# Single and combined edits to a nanobody against an AIM24-family protein

The target was the biogenesis AIM24 protein from Streptomycetaceae, possibly one domain of it. The binder was a nanobody of 121 residues, numbered sequentially along the chain. The structures, contacts and binding changes below are all a computational model's predictions; none was observed in an experiment.

Target sequence: MIEELGDRWLIRLRGNPVLAVRRTEAALSVTFADEVVLTIAGPALLTEGPATAPGAAAVTGDGWGRLVGSTVLSAVAFKSGALRLVFSTGHHLNVGGAEPGTEASLQKPGVFCWSCRPGGSAMEILGAGD

Starting design: QVQLVESGGGLVQAGGSLRLSCAASGRTSSIPSSGWFRQAPGKEREFVAVVVILFDRTDYAHSVKGRFTISRDNAKNTVYLQMNSLKPEDTAVYYCAVKAFGDDGPLKYYWGQGTQVTVSS

Co-folded model of the target and the binder:
């Protein structure tokens, strides 16, 4: 499930579908199959294509709902504290960093929990997650 | 890349007000948060205020809560810091900062040149 590299963790979520996107005043959650949940209470940017591409623009408002029914193509947690997900729609989601106003987590209960908050990010591996 | 230009600093008496502006140019559509930091002579740069754009949520250093207000104007790519009830201890160079995603994912800070705020007693 989790492969550790020098500067990042690779998270094996390829093919996992997005089931829901829910937003409150303080947080946004993306629910995937297999009880995987991403919770965002800090900076995040959803773009069509890579965030650094020429002409990249943030998806706003109801555009986040377009992820429902898509699947994950890749998921990477950088040891610097950012998380990137790429979806079958071509959307890229970049989450975060470790500074004031940053909180986020990606977890599969009993298997792994990645979290980011002021002071740093952590990957906890709780089971094999095969 | 993002370029930031601060303005609005100056000399003001204690109890007065100033409004700082930070105009952003370049790759501005990819900025998830904008903020203000300050540095007094002989001290480290410290956090003042941030706005997280996804939630339009603000946060402040304890020392400025209730006196300072961060806001933004999307049409002008500009972030403001309204500073009221200024104290001599607010004297510092004020820096605008934005955090943007880099080419390979990690967030990077971009900083303005700074604008001096001096509060006389």
């Amino acid at each position: 499930m989790i492969e550790e590299l020098g500067d990042r963790w690779l998270i094996r979520l390829r093919g996992n579908p997005v089931l829901a996107v829910r937003r409150t005043e303080a947080a946004l959650s993306v629910t995937f199959a297999d009880e995987v949940v991403l919770t965002i209470a800090g900076p995040a940017l959803l773009t069509e294509g890579p965030a650094t591409a020429p002409g990249a623009a943030a998806v706003t408002g109801d555009g986040w709902g377009r992820l429902v029914g898509s699947t994950v193509l890749s998921a990477v947690a950088f040891k610097s504290g950012a998380l990137r997900l790429v979806f079958s729609t071509g959307h890229h989601l970049n989450v975060g960093g470790a500074e004031p106003g940053t909180e986020a987590s990606l977890q599969k209960p009993g298997v792994f929990c990645w979290s980011c908050r002021p002071g740093g990010s952590a990957m906890e591996i709780l089971g094999a997650g095969d | 890349q993002v370029q930031l230009v601060e303005s609005g600093g100056g000399l003001v008496q204690a109890g007065g007000s100033l409004r700082l502006s930070c105009a952003a140019s370049g790759r501005t559509s990819s900025i998830p948060s904008s903020g203000w930091f300050r540095q007094a002579p002989g001290k480290e740069r410290e956090f003042v205020a941030v706005v997280v754009i996804l939630f339009d949520r603000t946060d402040y250093a304890h020392s400025v809560k209730g006196r300072f207000t961060i806001s933004r104007d999307n049409a002008k790519n500009t972030v403001y810091l309204q500073m009221n009830s200024l104290k001599p201890e607010d004297t510092a160079v004020y820096y605008c900062a934005v955090k943007a995603f880099g080419d390979d994912g990690p967030l990077k800070y971009y900083w303005g040149q700074g604008t001096q705020v001096t509060v006389s007693s």

The starting design was modelled with all three binding loops on the target. In CDR1, the side chain of R27 hydrogen-bonded to the backbone of target T52, that of S29 did so to A56, and P32 packed against P43. In CDR2, V52 lay on G42 and P43, and F55 filled a greasy patch that included L28 and I40. In CDR3, K99 formed a salt bridge with E99, F101 packed on L45, N94 and V95, and L107 sat on G96 and G97. Each step below was compared with the incumbent, the best design up to that point.

## Step 1: Y109->L

Y109, near the end of CDR3, was replaced by leucine, and predicted binding was essentially unchanged; the incumbent stayed. Y109 had made only slight contact with target E99, and L109 made no lasting one. Since the tyrosine contributed little, losing its ring and hydroxyl probably cost little. Small gains around S29, F101 and G102 accompanied lost packing by F47 and V52.

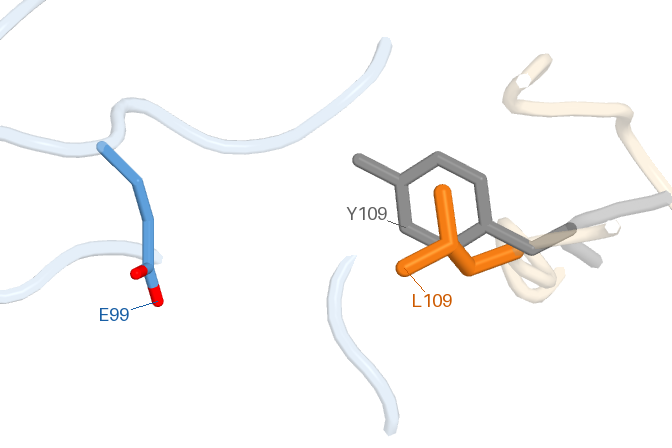
Close-up of Y109->L near target E99, with the old side chain in gray, the new one in orange and the target in blue. These views use one predicted model apiece and draw its polar contacts as dashes; the text goes by what most predictions agree on, which may be fewer bonds.

## Step 2: P32->R

In CDR1, P32 became arginine. Predicted binding was greatly reduced, and the incumbent was kept. The proline had packed on target P43, whereas the model could not place the arginine variant reliably, so its contacts cannot be read. A long, charged side chain was probably a poor substitute for a compact, greasy one beside P43.

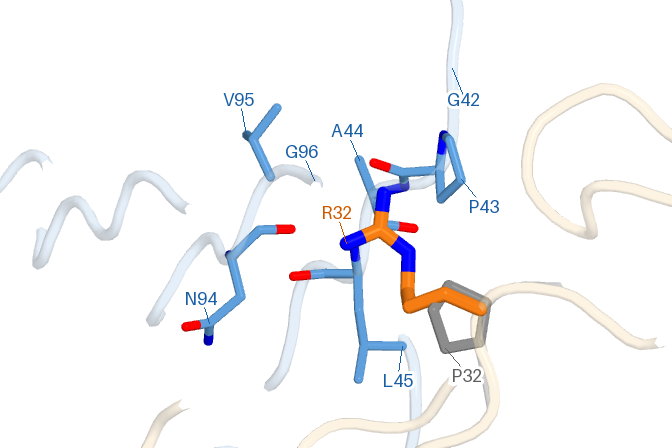
Close-up of P32->R, the variant laid onto the earlier design's pose, with target residues including P43, A44 and L45.

## Step 3: V52->T

V52 in CDR2 was exchanged for threonine, which is similar in size but carries a hydroxyl. Predicted binding fell sharply, and the edit was not carried forward. V52 had packed on target G42 and P43; no trustworthy placement was obtained for T52. The likeliest reason is that a polar group replaced greasy surface at this contact.

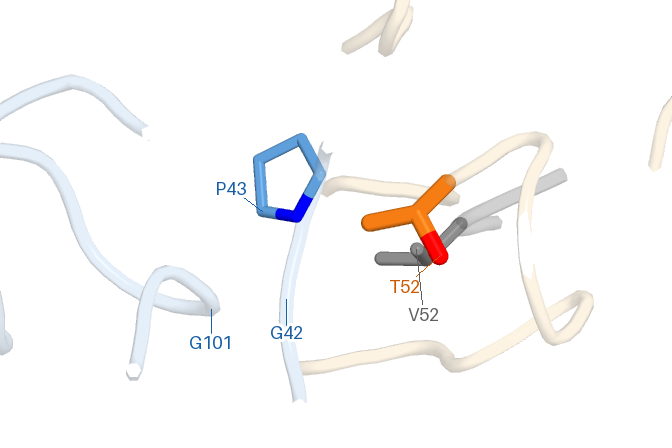
Close-up of V52->T, with target residues G42, P43 and G101.

## Step 4: D104->L

This edit put leucine in place of D104 in CDR3, and predicted binding was reduced, leaving the incumbent in place. The aspartate had only brushed target F78 and R84, and the variant's own pose was uncertain. Losing a negative charge close to the positive R84 may have contributed, though so light a contact makes this tentative.

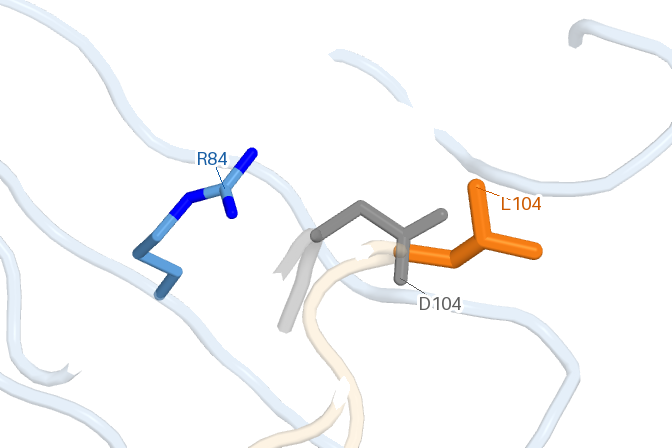
Close-up of D104->L, with target residue R84.

## Step 5: R27->L

With leucine at position 27 in CDR1, predicted binding was reduced, and the edit was dropped. R27 had packed on target T52 and hydrogen-bonded to its backbone. The model gave no dependable position for L27, but a greasy side chain cannot form hydrogen bonds and probably suited this polar spot less well.

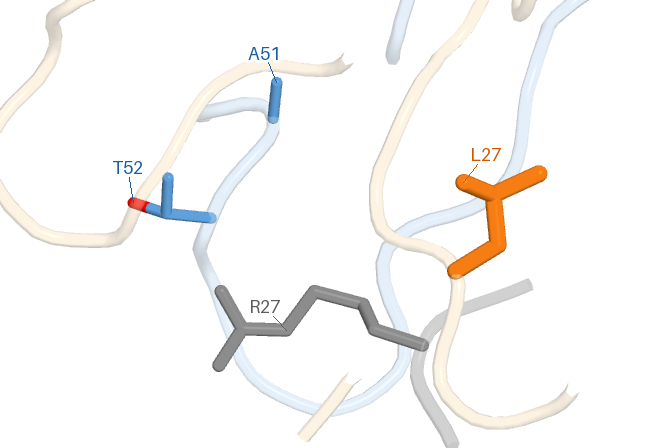
Close-up of R27->L, the variant laid onto the earlier design's pose, with target residues A51 and T52.

## Step 6: K99->R with F101->V

Two CDR3 edits were made together, K99->R and F101->V. Predicted binding improved, and the pair became the new incumbent. R99 kept both the packing and the salt bridge that K99 had made with target E99, as expected when one positive charge replaces another. V101 exchanged the phenylalanine's contacts with L45 and V95 for one with A51, while keeping N94. Nearby, P32 gained A44, P106 gained F78 and L107 gained N94, but R57 lost a hydrogen bond to G101. This step cannot show which edit helped.

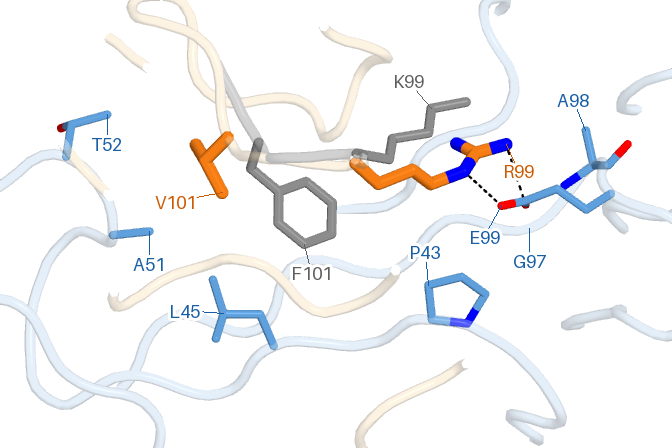
Close-up of K99->R and F101->V, with target residues including L45, A51 and E99.

## Step 7: R99->N

The new R99 was changed to asparagine, and predicted binding was about the same; R99 therefore stayed. N99 gave up the salt bridge with target E99 and touched P43, G96, G97 and E99 only lightly. F37 gained packing on P100, while R27 and L54 each lost a packing contact. The charge pair was apparently not decisive in this context.

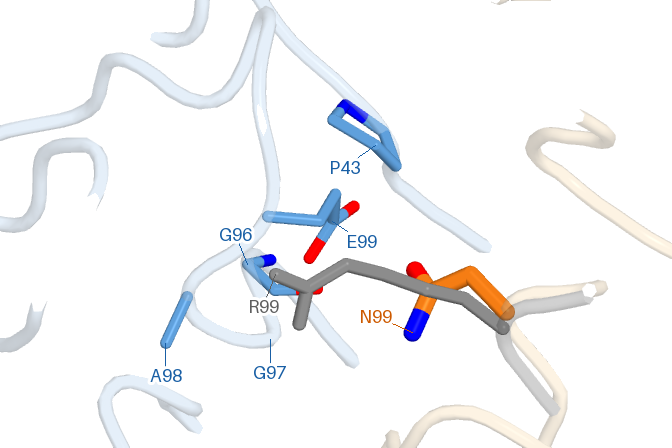
Close-up of R99->N, with target residues including G96, G97 and E99.

## Step 8: V52->I

Position 52 was revisited, this time with isoleucine. Predicted binding improved, and I52 entered the incumbent. It kept the valine's packing on target G42 and P43 and reached T102 as well. The extra greasy bulk probably filled this contact better.

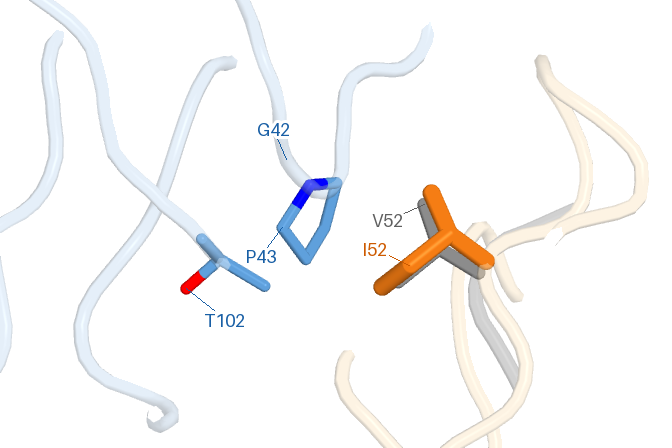
Close-up of V52->I, with target residues G42, P43 and T102.

## Step 9: G102->A

G102 in CDR3 was replaced by alanine, which adds a single methyl group. Predicted binding improved again, and A102 was carried forward. Its own contact hardly explains this, since both residues only grazed target T52. The one recorded gain was a hydrogen bond from the backbone of neighboring G105 to R84, so the cause remains open.

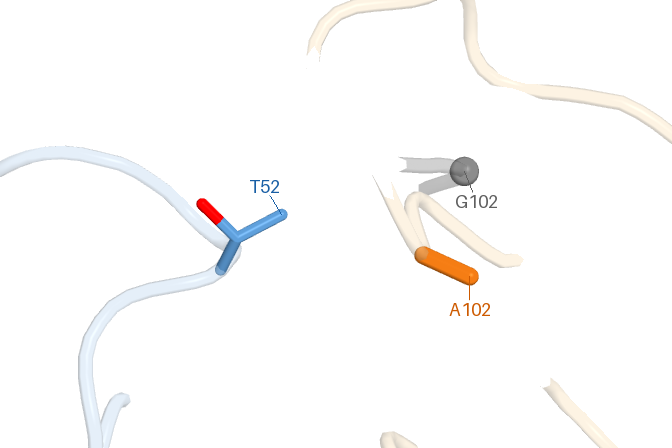
Close-up of G102->A, with target residue T52.

## Step 10: D59->Y, P106->G and L107->Y

Three edits were combined: D59->Y in CDR2, and P106->G and L107->Y in CDR3. Predicted binding improved, and all three were retained. D59 had barely met target P100, whereas Y59 packed on P100 and G101. P106 gave up packing on F78, and G106 made a backbone hydrogen bond to S80. L107 had packed on V95; Y107 instead spread over G81, A82, G96, G97 and A98, and its side chain hydrogen-bonded to the backbone of G81, A82 and G97. Tyrosine's combination of aromatic ring and hydroxyl fits those contacts, but the three contributions were not separated.

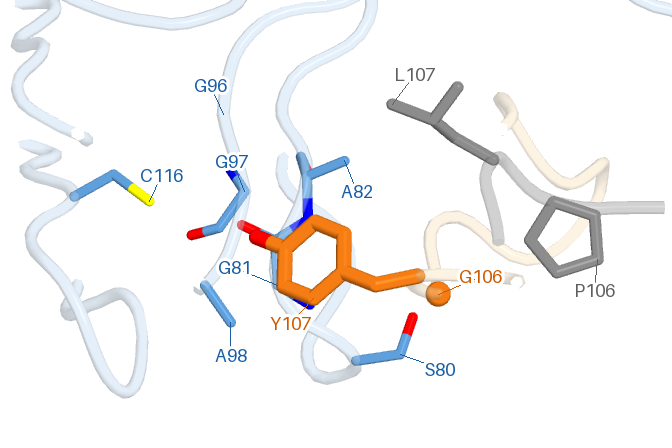
Close-up of P106->G and L107->Y, the old binder laid onto the new pose, with target residues including S80, G81, A82 and G97.

## Step 11: I52->V

Here isoleucine 52 was returned to valine. Predicted binding was greatly reduced, so I52 remained. V52 still packed on target G42 and P43, and also met G101. Elsewhere, S33 lost its packing on E99, and D104 lost a backbone hydrogen bond to S80. The smaller side chain was again the less favored, but these contacts do not account for so large a drop.

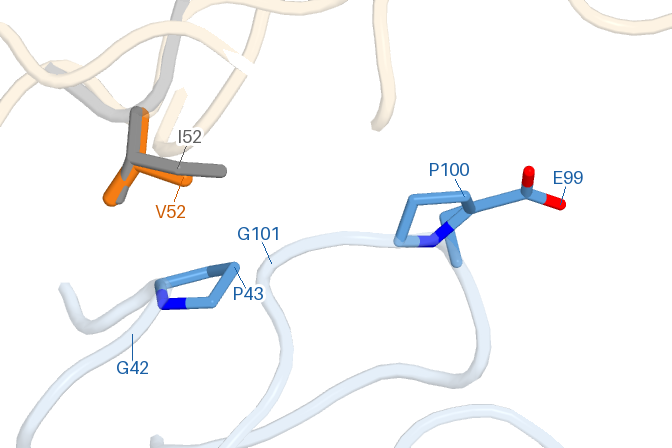
Close-up of I52->V, with target residues including G42, P43 and G101.

## Step 12: D103->E

D103 in CDR3 was lengthened to glutamate, and predicted binding was reduced; the aspartate was kept. D103 had packed on target T52 and hydrogen-bonded to it, while its backbone bonded to R84. E103 retained only the packing. Backbone hydrogen bonds from D104 to S80 and G105 to A82 also disappeared. With the charge unchanged, the extra length is the probable culprit.

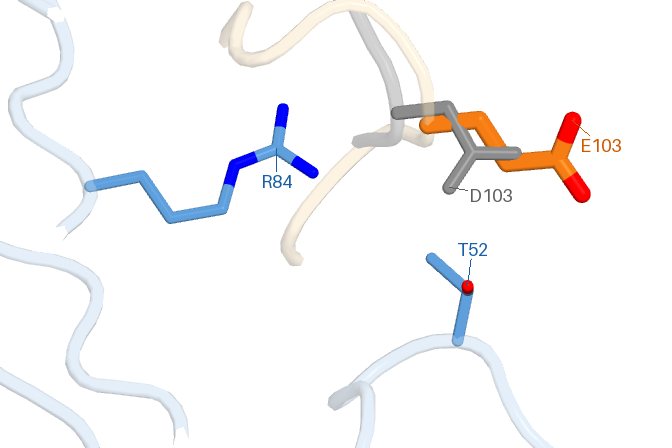
Close-up of D103->E, with target residues T52 and R84.

## Step 13: D104->G with Y107->F

A paired edit in CDR3 brought glycine to 104 and phenylalanine to 107. Predicted binding was reduced, and neither edit was kept. G104 lost the backbone hydrogen bond to target S80. F107 lacks tyrosine's hydroxyl and lost the bonds to G81, A82 and G97, packing instead on A82, N94, V95 and G96. Both changes may have hurt, but they were not tested apart.

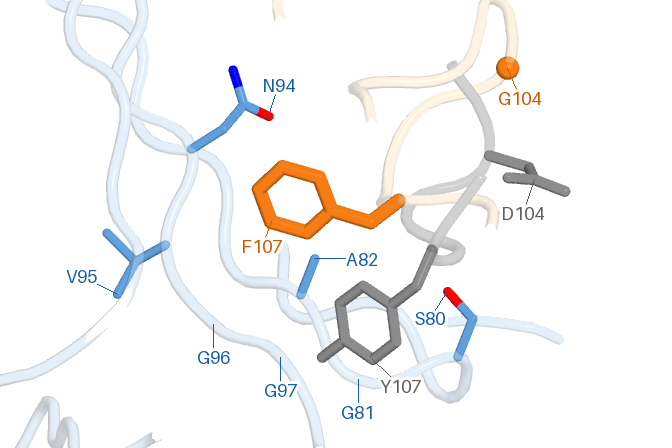
Close-up of D104->G and Y107->F, with target residues including S80, G81, A82 and G97.

## Step 14: R27->N

Asparagine was next placed at position 27, and predicted binding was unchanged, so R27 stayed. The arginine had hydrogen-bonded to the backbone of target A51 and T52; N27 only grazed A53 and G55. Those bonds therefore seem dispensable here, and the earlier cost of leucine may reflect its greasy character more than their loss.

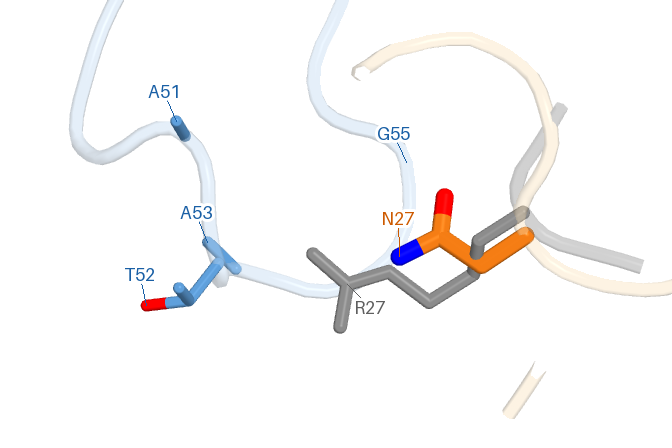
Close-up of R27->N, with target residues A51, T52, A53 and G55.

## Step 15: V101->F

Phenylalanine was restored at position 101. Predicted binding improved, and F101 joined the incumbent. Where V101 had packed on target L45, A51 and N94, F101 covered A44, L45, A82, N94, V95 and G96. Its larger aromatic surface probably explains the gain, despite R99 losing its packing on E99.

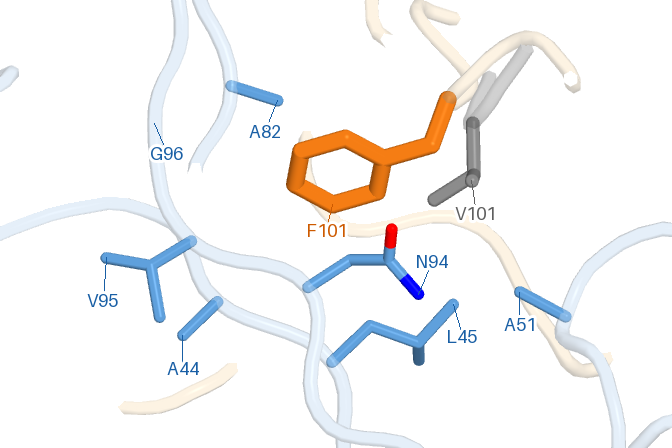
Close-up of V101->F, with target residues including L45, A82, N94 and V95.

## Step 16: F101->N with D103->E

Two residues were changed at once, F101 to asparagine and D103 to glutamate. Predicted binding was greatly reduced, and the incumbent stood. No reliable pose emerged for the variant. A small polar side chain could hardly replace F101's broad packing, and glutamate at 103 had already been unfavorable alone, but their shares cannot be divided.

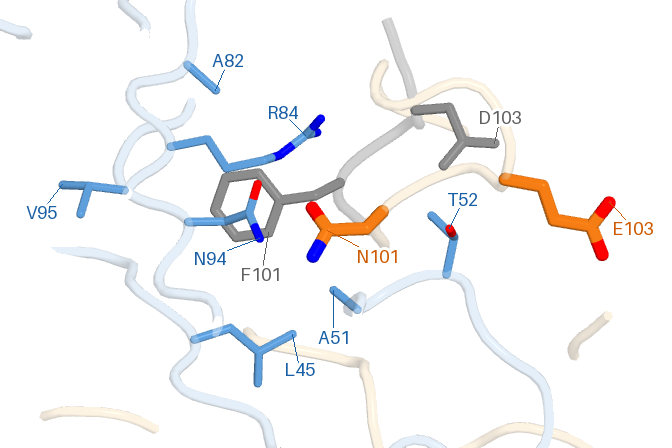
Close-up of F101->N and D103->E, the variant laid onto the earlier design's pose, with target residues including L45, T52, R84 and V95.

## Step 17: F101->W

Finally, F101 became tryptophan, and predicted binding was reduced; phenylalanine was retained. W101 still packed on target A44, L45, N94 and V95, added P43, and hydrogen-bonded to the backbone of G96. It lost A82, however, while S30 lost A56 and V50 lost E99. The bulkier ring system was probably too large to sit without disturbing its surroundings.

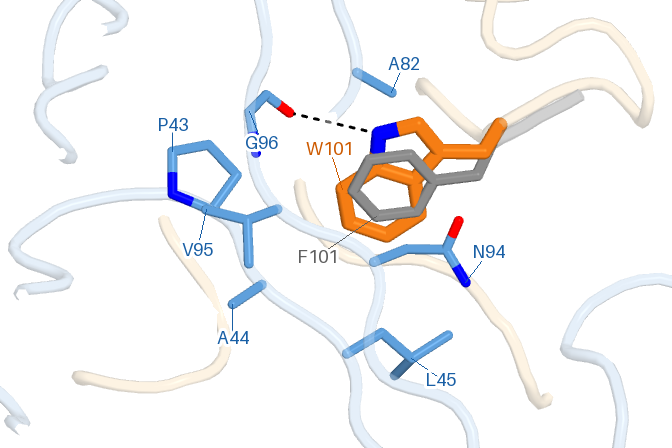
Close-up of F101->W, with target residues including P43, L45, A82 and G96.

## The final design

The best design was the incumbent from step 15, whose predicted binding was far better than that of the starting design. It differed from the start by V52->I, D59->Y, K99->R, G102->A, P106->G and L107->Y, with F101 back in its original place.

Final design: QVQLVESGGGLVQAGGSLRLSCAASGRTSSIPSSGWFRQAPGKEREFVAVVIILFDRTYYAHSVKGRFTISRDNAKNTVYLQMNSLKPEDTAVYYCAVRAFADDGGYKYYWGQGTQVTVSS

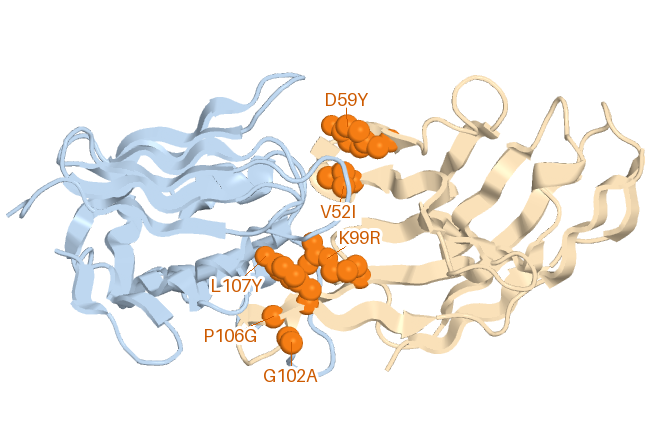
The whole final complex, with the target in pale blue, the binder in pale orange and the side chains that differ from the start as orange spheres.

## What this target wants from a binder

The predictions favored a greasy core with hydrogen bonds around it. At position 52, against target G42 and P43, they favored isoleucine over valine and disfavored threonine. At 101, facing L45, N94 and V95, phenylalanine suited the later design better than valine or tryptophan; asparagine fared badly, though only alongside another edit. Position 32, near P43, did not tolerate arginine.

Around this core, aspartate at 103 was preferred to glutamate, which points to a short acidic side chain beside T52. Aspartate at 104 was also worth keeping: leucine was worse, and glycine was worse in a paired edit. Tyrosine at 107 offered both ring packing and hydrogen bonds to the strand and loop backbone, but the evidence for it, as for Y59 and G106, came only from combined edits. Alanine at 102 was favored over glycine for reasons the contacts left unclear.

Other positions were more forgiving. At 27, asparagine matched arginine while leucine did not, so a polar residue is the safer choice. At 99, the salt bridge with target E99 could be lost without a predicted cost, and at 109 leucine served as well as tyrosine. The main things to avoid, on these predictions, are polar replacements in the greasy contacts, excess bulk at 101 and extra length at 103.